Nanobody design against a ricin B lectin domain

The target was the ricin B lectin domain-containing protein of Tulosesus angulatus.

Target sequence: MGFNDPQVIKNIAFGNRVADLKADEINAPVIGWTFNGGANQQWTLEPEHGKEYKISTTADGNVVYVSSKDPAAGDNLTVGGESSVYTVQEYNGFYHLAPPNSISIDAEDGTILYWTLSNAANGTKITLKPANNTVNQLWALNAA

Starting nanobody, numbered sequentially along the chain rather than by an antibody scheme: EVQLVESGGGLVQAGGSLRLSCVASGIDDSNLVMAWYRQPPGNERDWVATIFQDLHMLADSVKGRFTVSRDNAKNTLYLQMNSLEPEDTATYYCWDIEREIWGQGTLVTVSS

In silico complex, binder last:
């Protein structure tokens, strides 16, 4: 079952904070921002294999993709012309989002990385962090 | 209809403890994501804690002093506040994150 409509990606820990493209900042980070319904808060989940999706939005009329080249703990999420596939893993009606090769993070500890919003302040960058059983790594996907 | 009612606020001396309750009605608690926020006088609401299933998270400013828990049988969310400081003075709100419903708030005043 796919996500046929654009999605708002809402952080469960902080409620009204959603994934938002800050396209005019250097490296175009994905941040947490108060929901406003703008196009930069609407994400297309393009199915690939199994539970894997390419995730994109629009910037100045162009489709841009979330990318995590060689994902590592602490990395910011950014967009660009290259895409990555992300595993969208359900947990009790909400979702964890994991980067490409989600098990390929620091191989020594075997930790899965998740999209994580560390605090509620608008403009906080969404980063990849090891799974830690906290609600700030859990996201609702709501059709826009 | 979901309704949230907070209670347990009051005046307490610095170093003291207080337990806040939030009773939720009209909720199917299998997917209940609940949070505590607080609004200090003259300031915006600040996030304090969130709980969902076996997962919880507390703001750095209250870690080690506050704990969050819930009683599913009573459909009640708790915030245990220990080692209270004057900076903890605020109106505390319970919030249903998915339904975006706030309670009316309960005032906590911590005197020095």
């Amino acid at each position: 079952m796919g996500f046929n409509d654009p999605q708002v990606i809402k952080n469960i820990a902080f409620g009204n904070r959603v994934a938002d493209l800050k396209a005019d900042e250097i490296n175009a980070p994905v941040i947490g921002w108060t929901f406003n319904g703008g196009a930069n808060q609407q994400w297309t989940l393009e199915p690939e294999h199994g539970k894997e999706y390419k995730i994109s939005t629009t910037a100045d009329g162009n489709v841009v993709y979330v990318s995590s080249k060689d994902p590592a703990a602490g990395d910011n999420l950014t967009v660009g012309g290259e895409s990555s596939v992300y595993t969208v893993q359900e947990y009790n009606g909400f979702y964890h989002l994991a980067p490409p090769n989600s098990i390929s993070i620091d191989a020594e500890d075997g930790t899965i990385l998740y999209w994580t919003l560390s605090n509620a302040a608008n403009g906080t960058k969404i980063t990849l962090k090891p799974a830690n059983n906290t609600v700030n790594q859990l996201w609702a996907l709501n059709a826009a | 209809e979901v309704q949230l009612v907070e209670s347990g606020g009051g005046l307490v001396q610095a170093g003291g403890s207080l337990r806040l309750s939030c009773v939720a009605s009209g909720i199917d608690d299998s997917n209940l994501v609940m949070a505590w926020y607080r609004q200090p006088p003259g300031n915006e609401r600040d996030w304090v804690a969130t709980i969902f299933q076996d997962l919880h998270m507390l703001a750095d400013s209250v870690k080690g002093r506050f704990t969050v828990s819930r009683d599913n049988a009573k459909n009640t969310l708790y915030l245990q506040m220990n080692s209270l400081e004057p900076e903890d003075t605020a109106t505390y709100y319970c919030w249903d994150i998915e339904r975006e419903i706030w309670g009316q708030g309960t005032l906590v005043t911590v005197s020095s």

All structures and binding effects described here were predicted by computation, and none is an experimental result.

The first design, L55→S in the binder's CDR2, was predicted to diminish binding. L55 had rested against the target's loop residues N133 and V135, whereas the serine variant could not be placed reliably on the target. A short, polar side chain probably could not replace leucine's nonpolar surface. The starting nanobody remained the reference, the best design so far and the basis for the next edit.

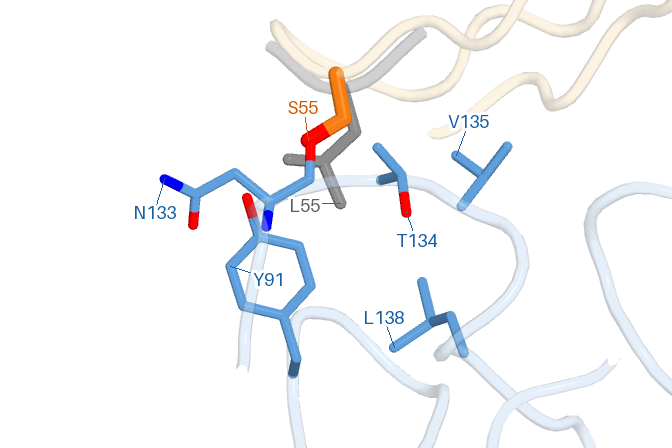
L55→S on the earlier pose near the target's N133 and V135, with the old side chain gray, the new one orange and target residues blue. Each close-up shows one of several predicted models, with close polar atoms joined by dashes; the text follows the consensus of the predictions, so the two can differ.

V33→P, in CDR1, was predicted to boost binding. Proline touched the same hydrophobic target residues as valine, I12 and F94, and the binder's M57 gained contact with the target's V135. Proline's compact ring restricts the backbone and may have steadied the binder against this patch, although the contacts alone did not establish a cause. This design became the reference.

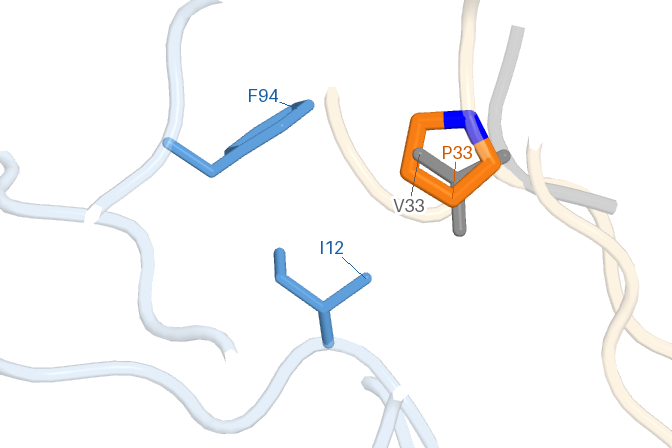
V33→P beside the target's I12 and F94.

With L55→F, predicted binding diminished. The binder shifted its pose, so that phenylalanine lay against the target's K10, I12 and G15, away from leucine's partners N133, T134 and V135. The binder's F52 also lost the target's N92, and M57 lost T134 and V135. The rigid ring apparently fitted leucine's site poorly, and the edit was discarded.

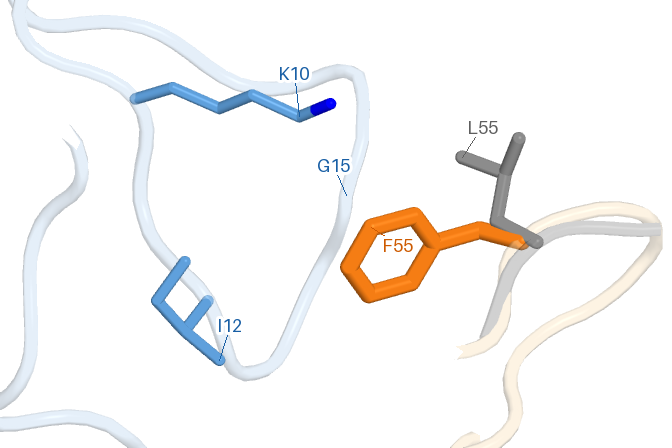
L55→F near the target's K10, I12 and G15, with the old binder laid onto the new pose.

L55→F + I97→V was predicted to diminish binding greatly. This time F55 stayed near the original site, touching the target's Y91, N133 and V135, but the binder's F52 and M57 lost the same contacts as before. In CDR3, V97 preserved isoleucine's backbone hydrogen bond to the target's K10. Phenylalanine was the likelier culprit, having been unfavorable alone, but valine's share was not isolated. The pair was dropped.

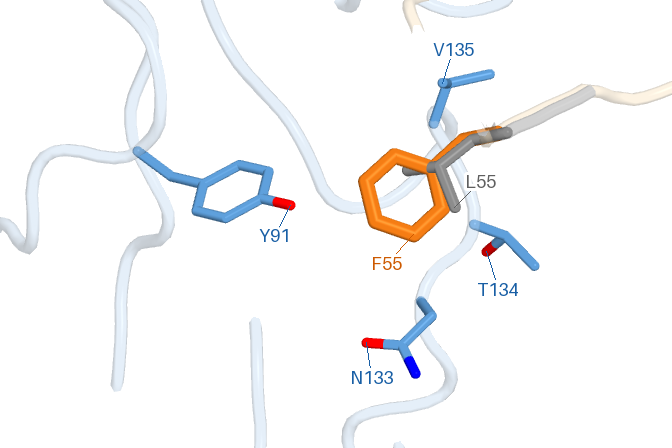
L55→F among the target's Y91, N133, T134 and V135.

I97→L left predicted binding essentially unchanged. The backbone hydrogen bond to the target's K10 disappeared, while leucine lay against K10, I12 and G15. The added packing may have offset the lost bond, suggesting some freedom among aliphatic residues here. The reference kept I97.

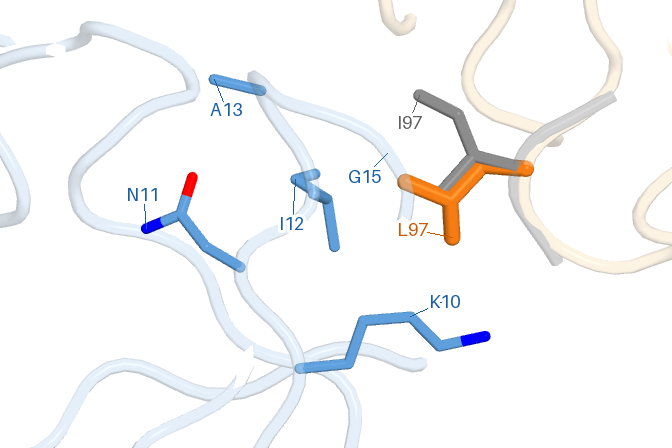
I97→L beside the target's K10, I12 and G15.

A large drop in predicted binding followed F52→H, in CDR2. The binder's F52 had nestled among the target's Y91, N92, F94 and L138, a mostly aromatic and hydrophobic group. With histidine, no dependable binding arrangement emerged. Its ring is smaller and more polar than phenylalanine's, so aromatic character alone appeared insufficient, and F52 was retained.

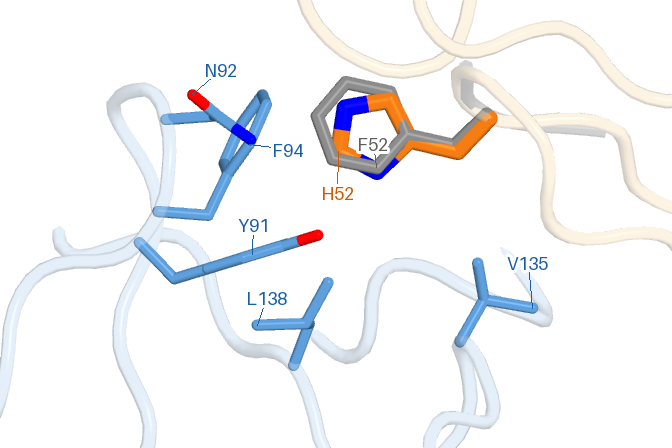
F52→H on the earlier pose, near the target's Y91, N92, F94 and L138.

F52→E was also predicted to diminish binding sharply. The model again failed to settle on a complex. Glutamate removed the ring and would have brought a negative charge against the target's Y91, F94 and L138. Shielding a carboxylate from water without a compensating partner is costly, which plausibly contributed. The reference stood.

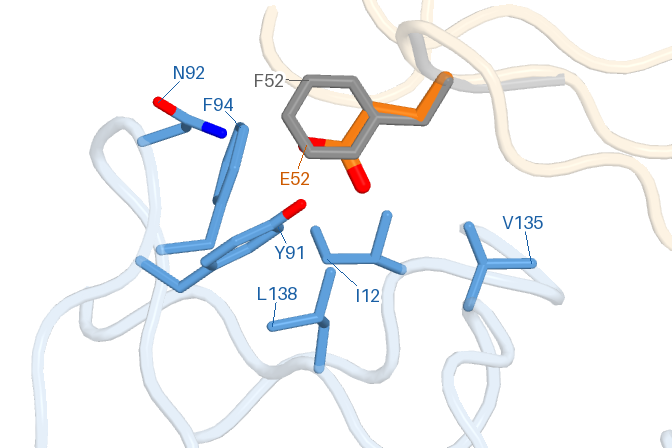
F52→E on the earlier pose, near the target's Y91, F94 and L138.

For L32→Y + F52→E, the prediction was greatly diminished binding. The binder's L32, in CDR1, had only grazed the target's F94, and the double variant had no trustworthy placement. Tyrosine evidently did not make up for the missing F52 ring. Since F52→E was so damaging alone, little could be learned about position 32, and neither edit was kept.

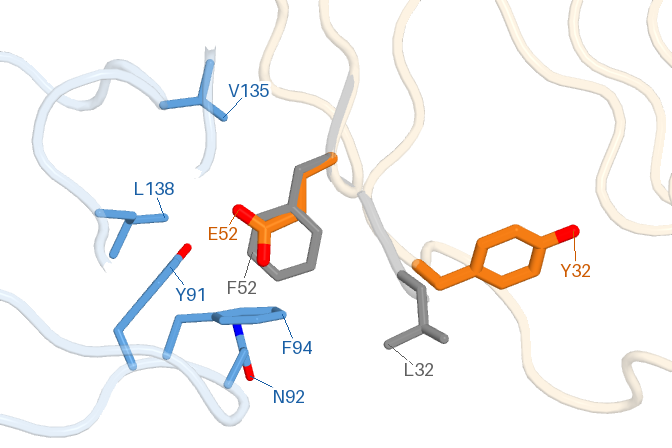
L32→Y + F52→E on the earlier pose, with the target's Y91, N92, F94 and L138.

H56→Y + I97→V was predicted to boost binding. In CDR2, H56 had made no consistent contact, whereas tyrosine brushed the target's T134 and V135. The binder's neighboring M57 lost touch with those two residues. V97 kept the backbone hydrogen bond to the target's K10 and added contact with I12. Either tyrosine's longer reach or a closer fit by the smaller valine could have helped, so neither could be credited alone. Both entered the new reference.

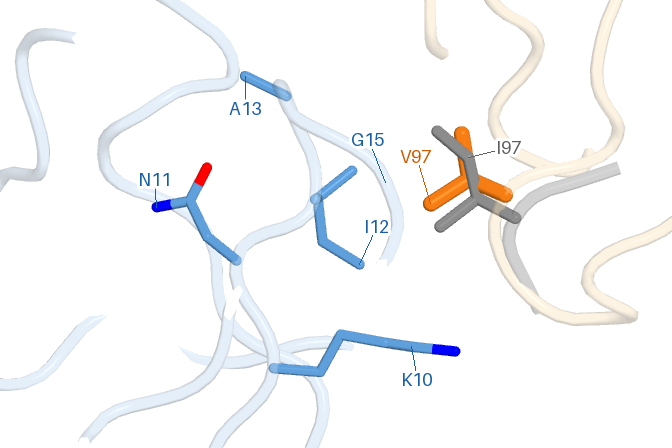
I97→V beside the target's K10, I12 and G15.

Predicted binding diminished with Y56→K + E98→D. Lysine retained only a glancing contact with the target's T134, although the binder's M57 regained V135. In CDR3, aspartate touched the target's F94, as glutamate had. Losing the aromatic ring at 56 or shortening the acid at 98 may have reduced nonpolar coverage, but these modest contact changes did not settle the cause. The edits were set aside.

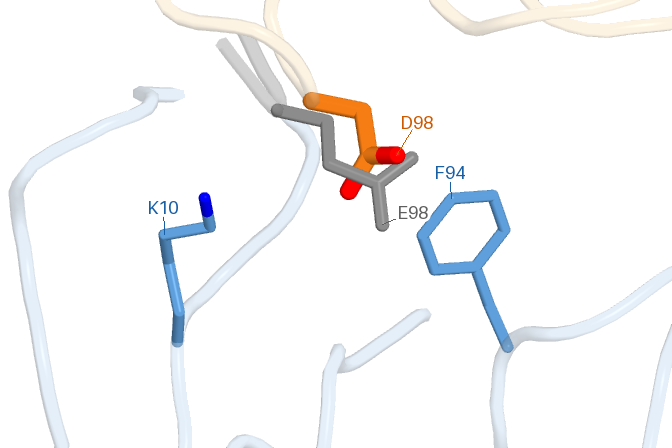
E98→D near the target's K10 and F94.

L55→F, made on the reference that now carried Y56 and V97, was predicted to diminish binding substantially. Leucine had touched the target's Y91, N133 and V135, but phenylalanine found no consistent partner. The binder's F52 lost the target's N92, and V97 lost I12. Together with the serine result, this suggested that position 55 depended on leucine's size and shape as well as its hydrophobicity. L55 stayed.

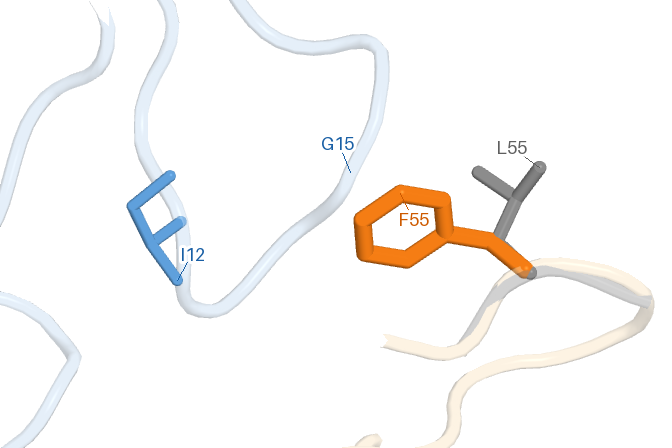
L55→F with the target's I12 and G15, the old binder laid onto the new pose.

F52→S + D54→E brought a steep fall in predicted binding. In the reference, the binder's F52 filled the site formed by the target's Y91, N92, F94 and L138, while D54 in the same loop hydrogen-bonded to Y91. The variant's position on the target was uncertain. Serine would have left much of the site empty, and the longer glutamate might have misaligned the bond. Their effects could not be separated, and both were discarded.

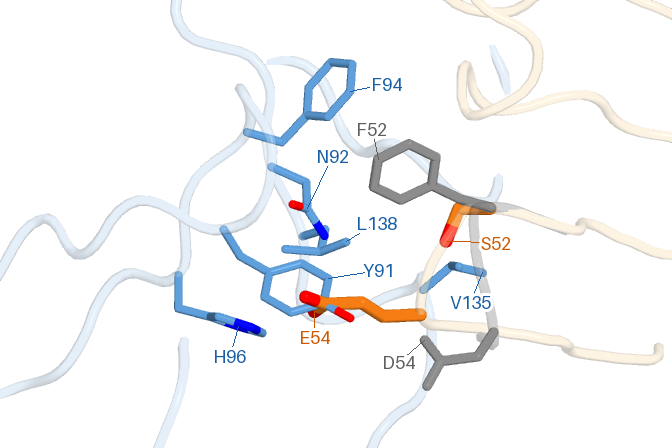
F52→S + D54→E on the earlier pose, near the target's Y91, N92, F94 and L138.

T50→I, in CDR2, was predicted to diminish binding severely. Threonine had hydrogen-bonded to the backbone of the target's A13 and lain against A13 and V135. The isoleucine variant yielded no convincing complex. Isoleucine keeps threonine's branching but is larger and lacks the hydroxyl, so it probably both crowded the site and left a backbone group without its partner. T50 was retained.

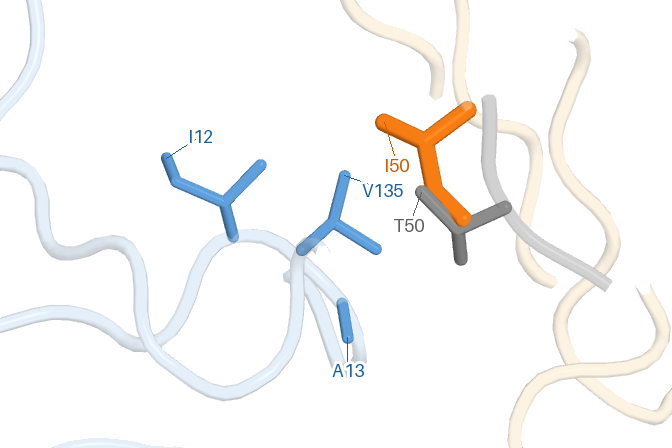
T50→I near the target's I12, A13 and V135.

A boost in predicted binding came with E98→M. Glutamate had touched the target's F94, and methionine kept that contact while extending to A140. A flexible, uncharged side chain plausibly suited these nonpolar strand residues better than a carboxylate, a reading also consistent with the earlier design containing aspartate. M98 was carried into the new reference.

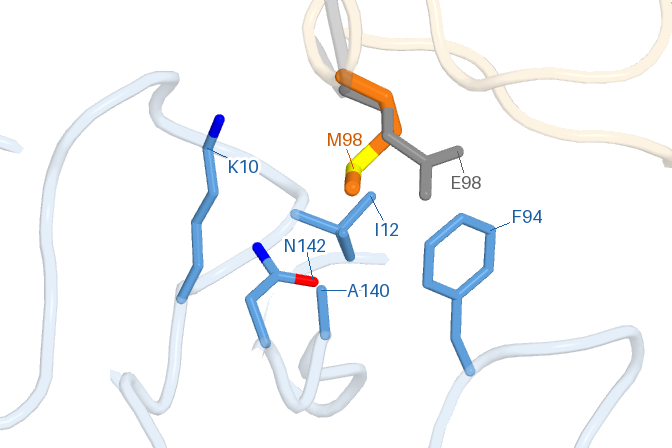
E98→M near the target's F94 and A140.

F52→P was predicted to diminish binding markedly. The binder could no longer be positioned with confidence against the target's Y91, N92, F94 and L138. Although nonpolar, proline lacks phenylalanine's reach and may have distorted CDR2. Like the other replacements here, it pointed to a need for a large hydrophobic ring, and the reference was unchanged.

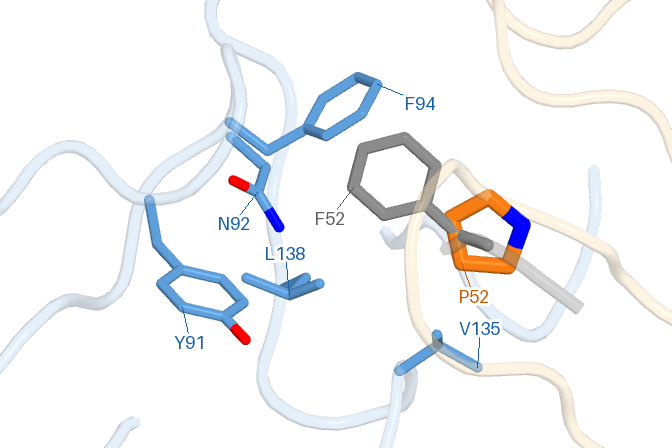
F52→P near the target's Y91, N92, F94 and L138.

With P33→Y, the model predicted much diminished binding. Tyrosine still touched the target's I12 and F94 and added a hydrogen bond to the I12 backbone, while the binder's L55 gained T134 and L138. However, the binder's framework residue Y37 lost its hydrogen bond to the target's F14 backbone, V97 lost its bond to K10, and M98 left F94. The bulky ring probably displaced its neighbors, at a cost that outweighed its local gains. P33 stayed.

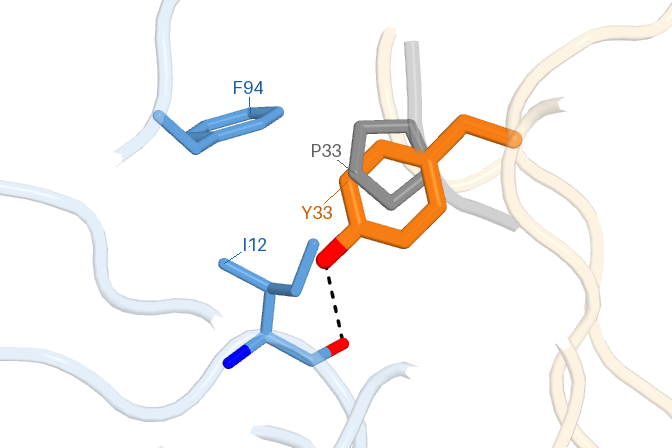
P33→Y beside the target's I12 and F94.

P33→A made no appreciable difference to predicted binding. Alanine only skimmed the target's I12 and F94, and the bond from the binder's Y37 to the target's F14 was again absent. Losing that bond was therefore unlikely to explain the tyrosine result by itself. Small size seemed to matter more at position 33 than proline's particular ring, but with no gain the reference kept proline.

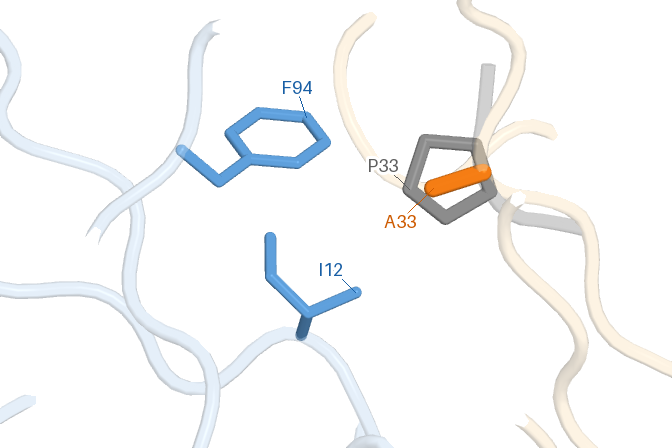
P33→A beside the target's I12 and F94.

V97→W was predicted to diminish binding. Tryptophan spread over the target's K10, I12, F94 and A140, but the backbone hydrogen bond to K10 was lost, and the binder's M98 came away from F94 and A140. Leucine had given up the same bond without penalty, so competition with M98 for one surface was the more plausible explanation. The edit was not adopted.

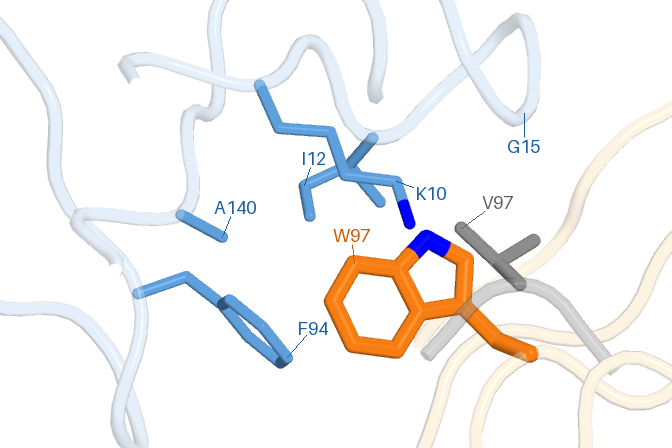
V97→W among the target's K10, I12, F94 and A140.

The best design overall carried V33→P + H56→Y + I97→V + E98→M. It was predicted to bind far better than the starting nanobody, although its modelled interface was only moderately confident.

Final sequence: EVQLVESGGGLVQAGGSLRLSCVASGIDDSNLPMAWYRQPPGNERDWVATIFQDLYMLADSVKGRFTVSRDNAKNTLYLQMNSLEPEDTATYYCWDVMREIWGQGTLVTVSS

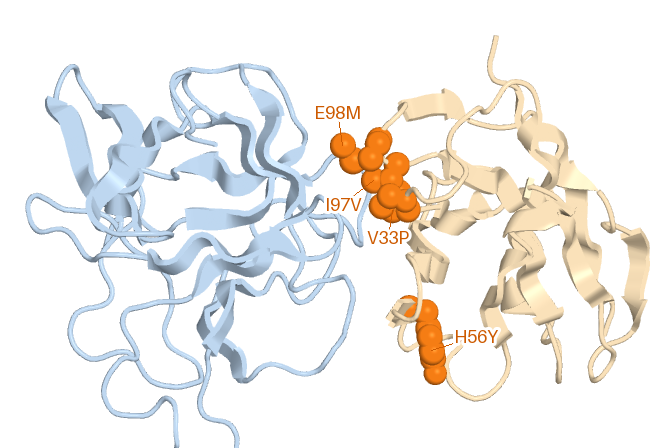
The whole final complex, with the target pale blue, the binder pale orange and side chains that differ from the start as orange spheres.

The predictions favored a binder that covered the target's hydrophobic surface with closely fitted side chains. In CDR2, they favored phenylalanine at 52 against the target's Y91, N92, F94 and L138, leucine at 55 against Y91, N133 and V135, and a small hydroxyl-bearing threonine at 50 for the A13 backbone. The target's I12 and F94 were best met by proline or alanine at binder position 33, and its F94 and A140 by methionine at 98. An aliphatic residue suited position 97, with valine favored in combination with tyrosine at 56.

Polar contacts completed the modelled interface. The binder's Y37 and W47 hydrogen-bonded to the target's backbone at F14 and A13, respectively, D54 bonded to Y91, and E100 formed a salt bridge with K10, though none of these binder residues was tested alone. The predictions argued against polar, charged or small residues at 52, serine or phenylalanine at 55, isoleucine at 50, and bulky aromatics at 33 or 97, whose added contacts came at the expense of their neighbors.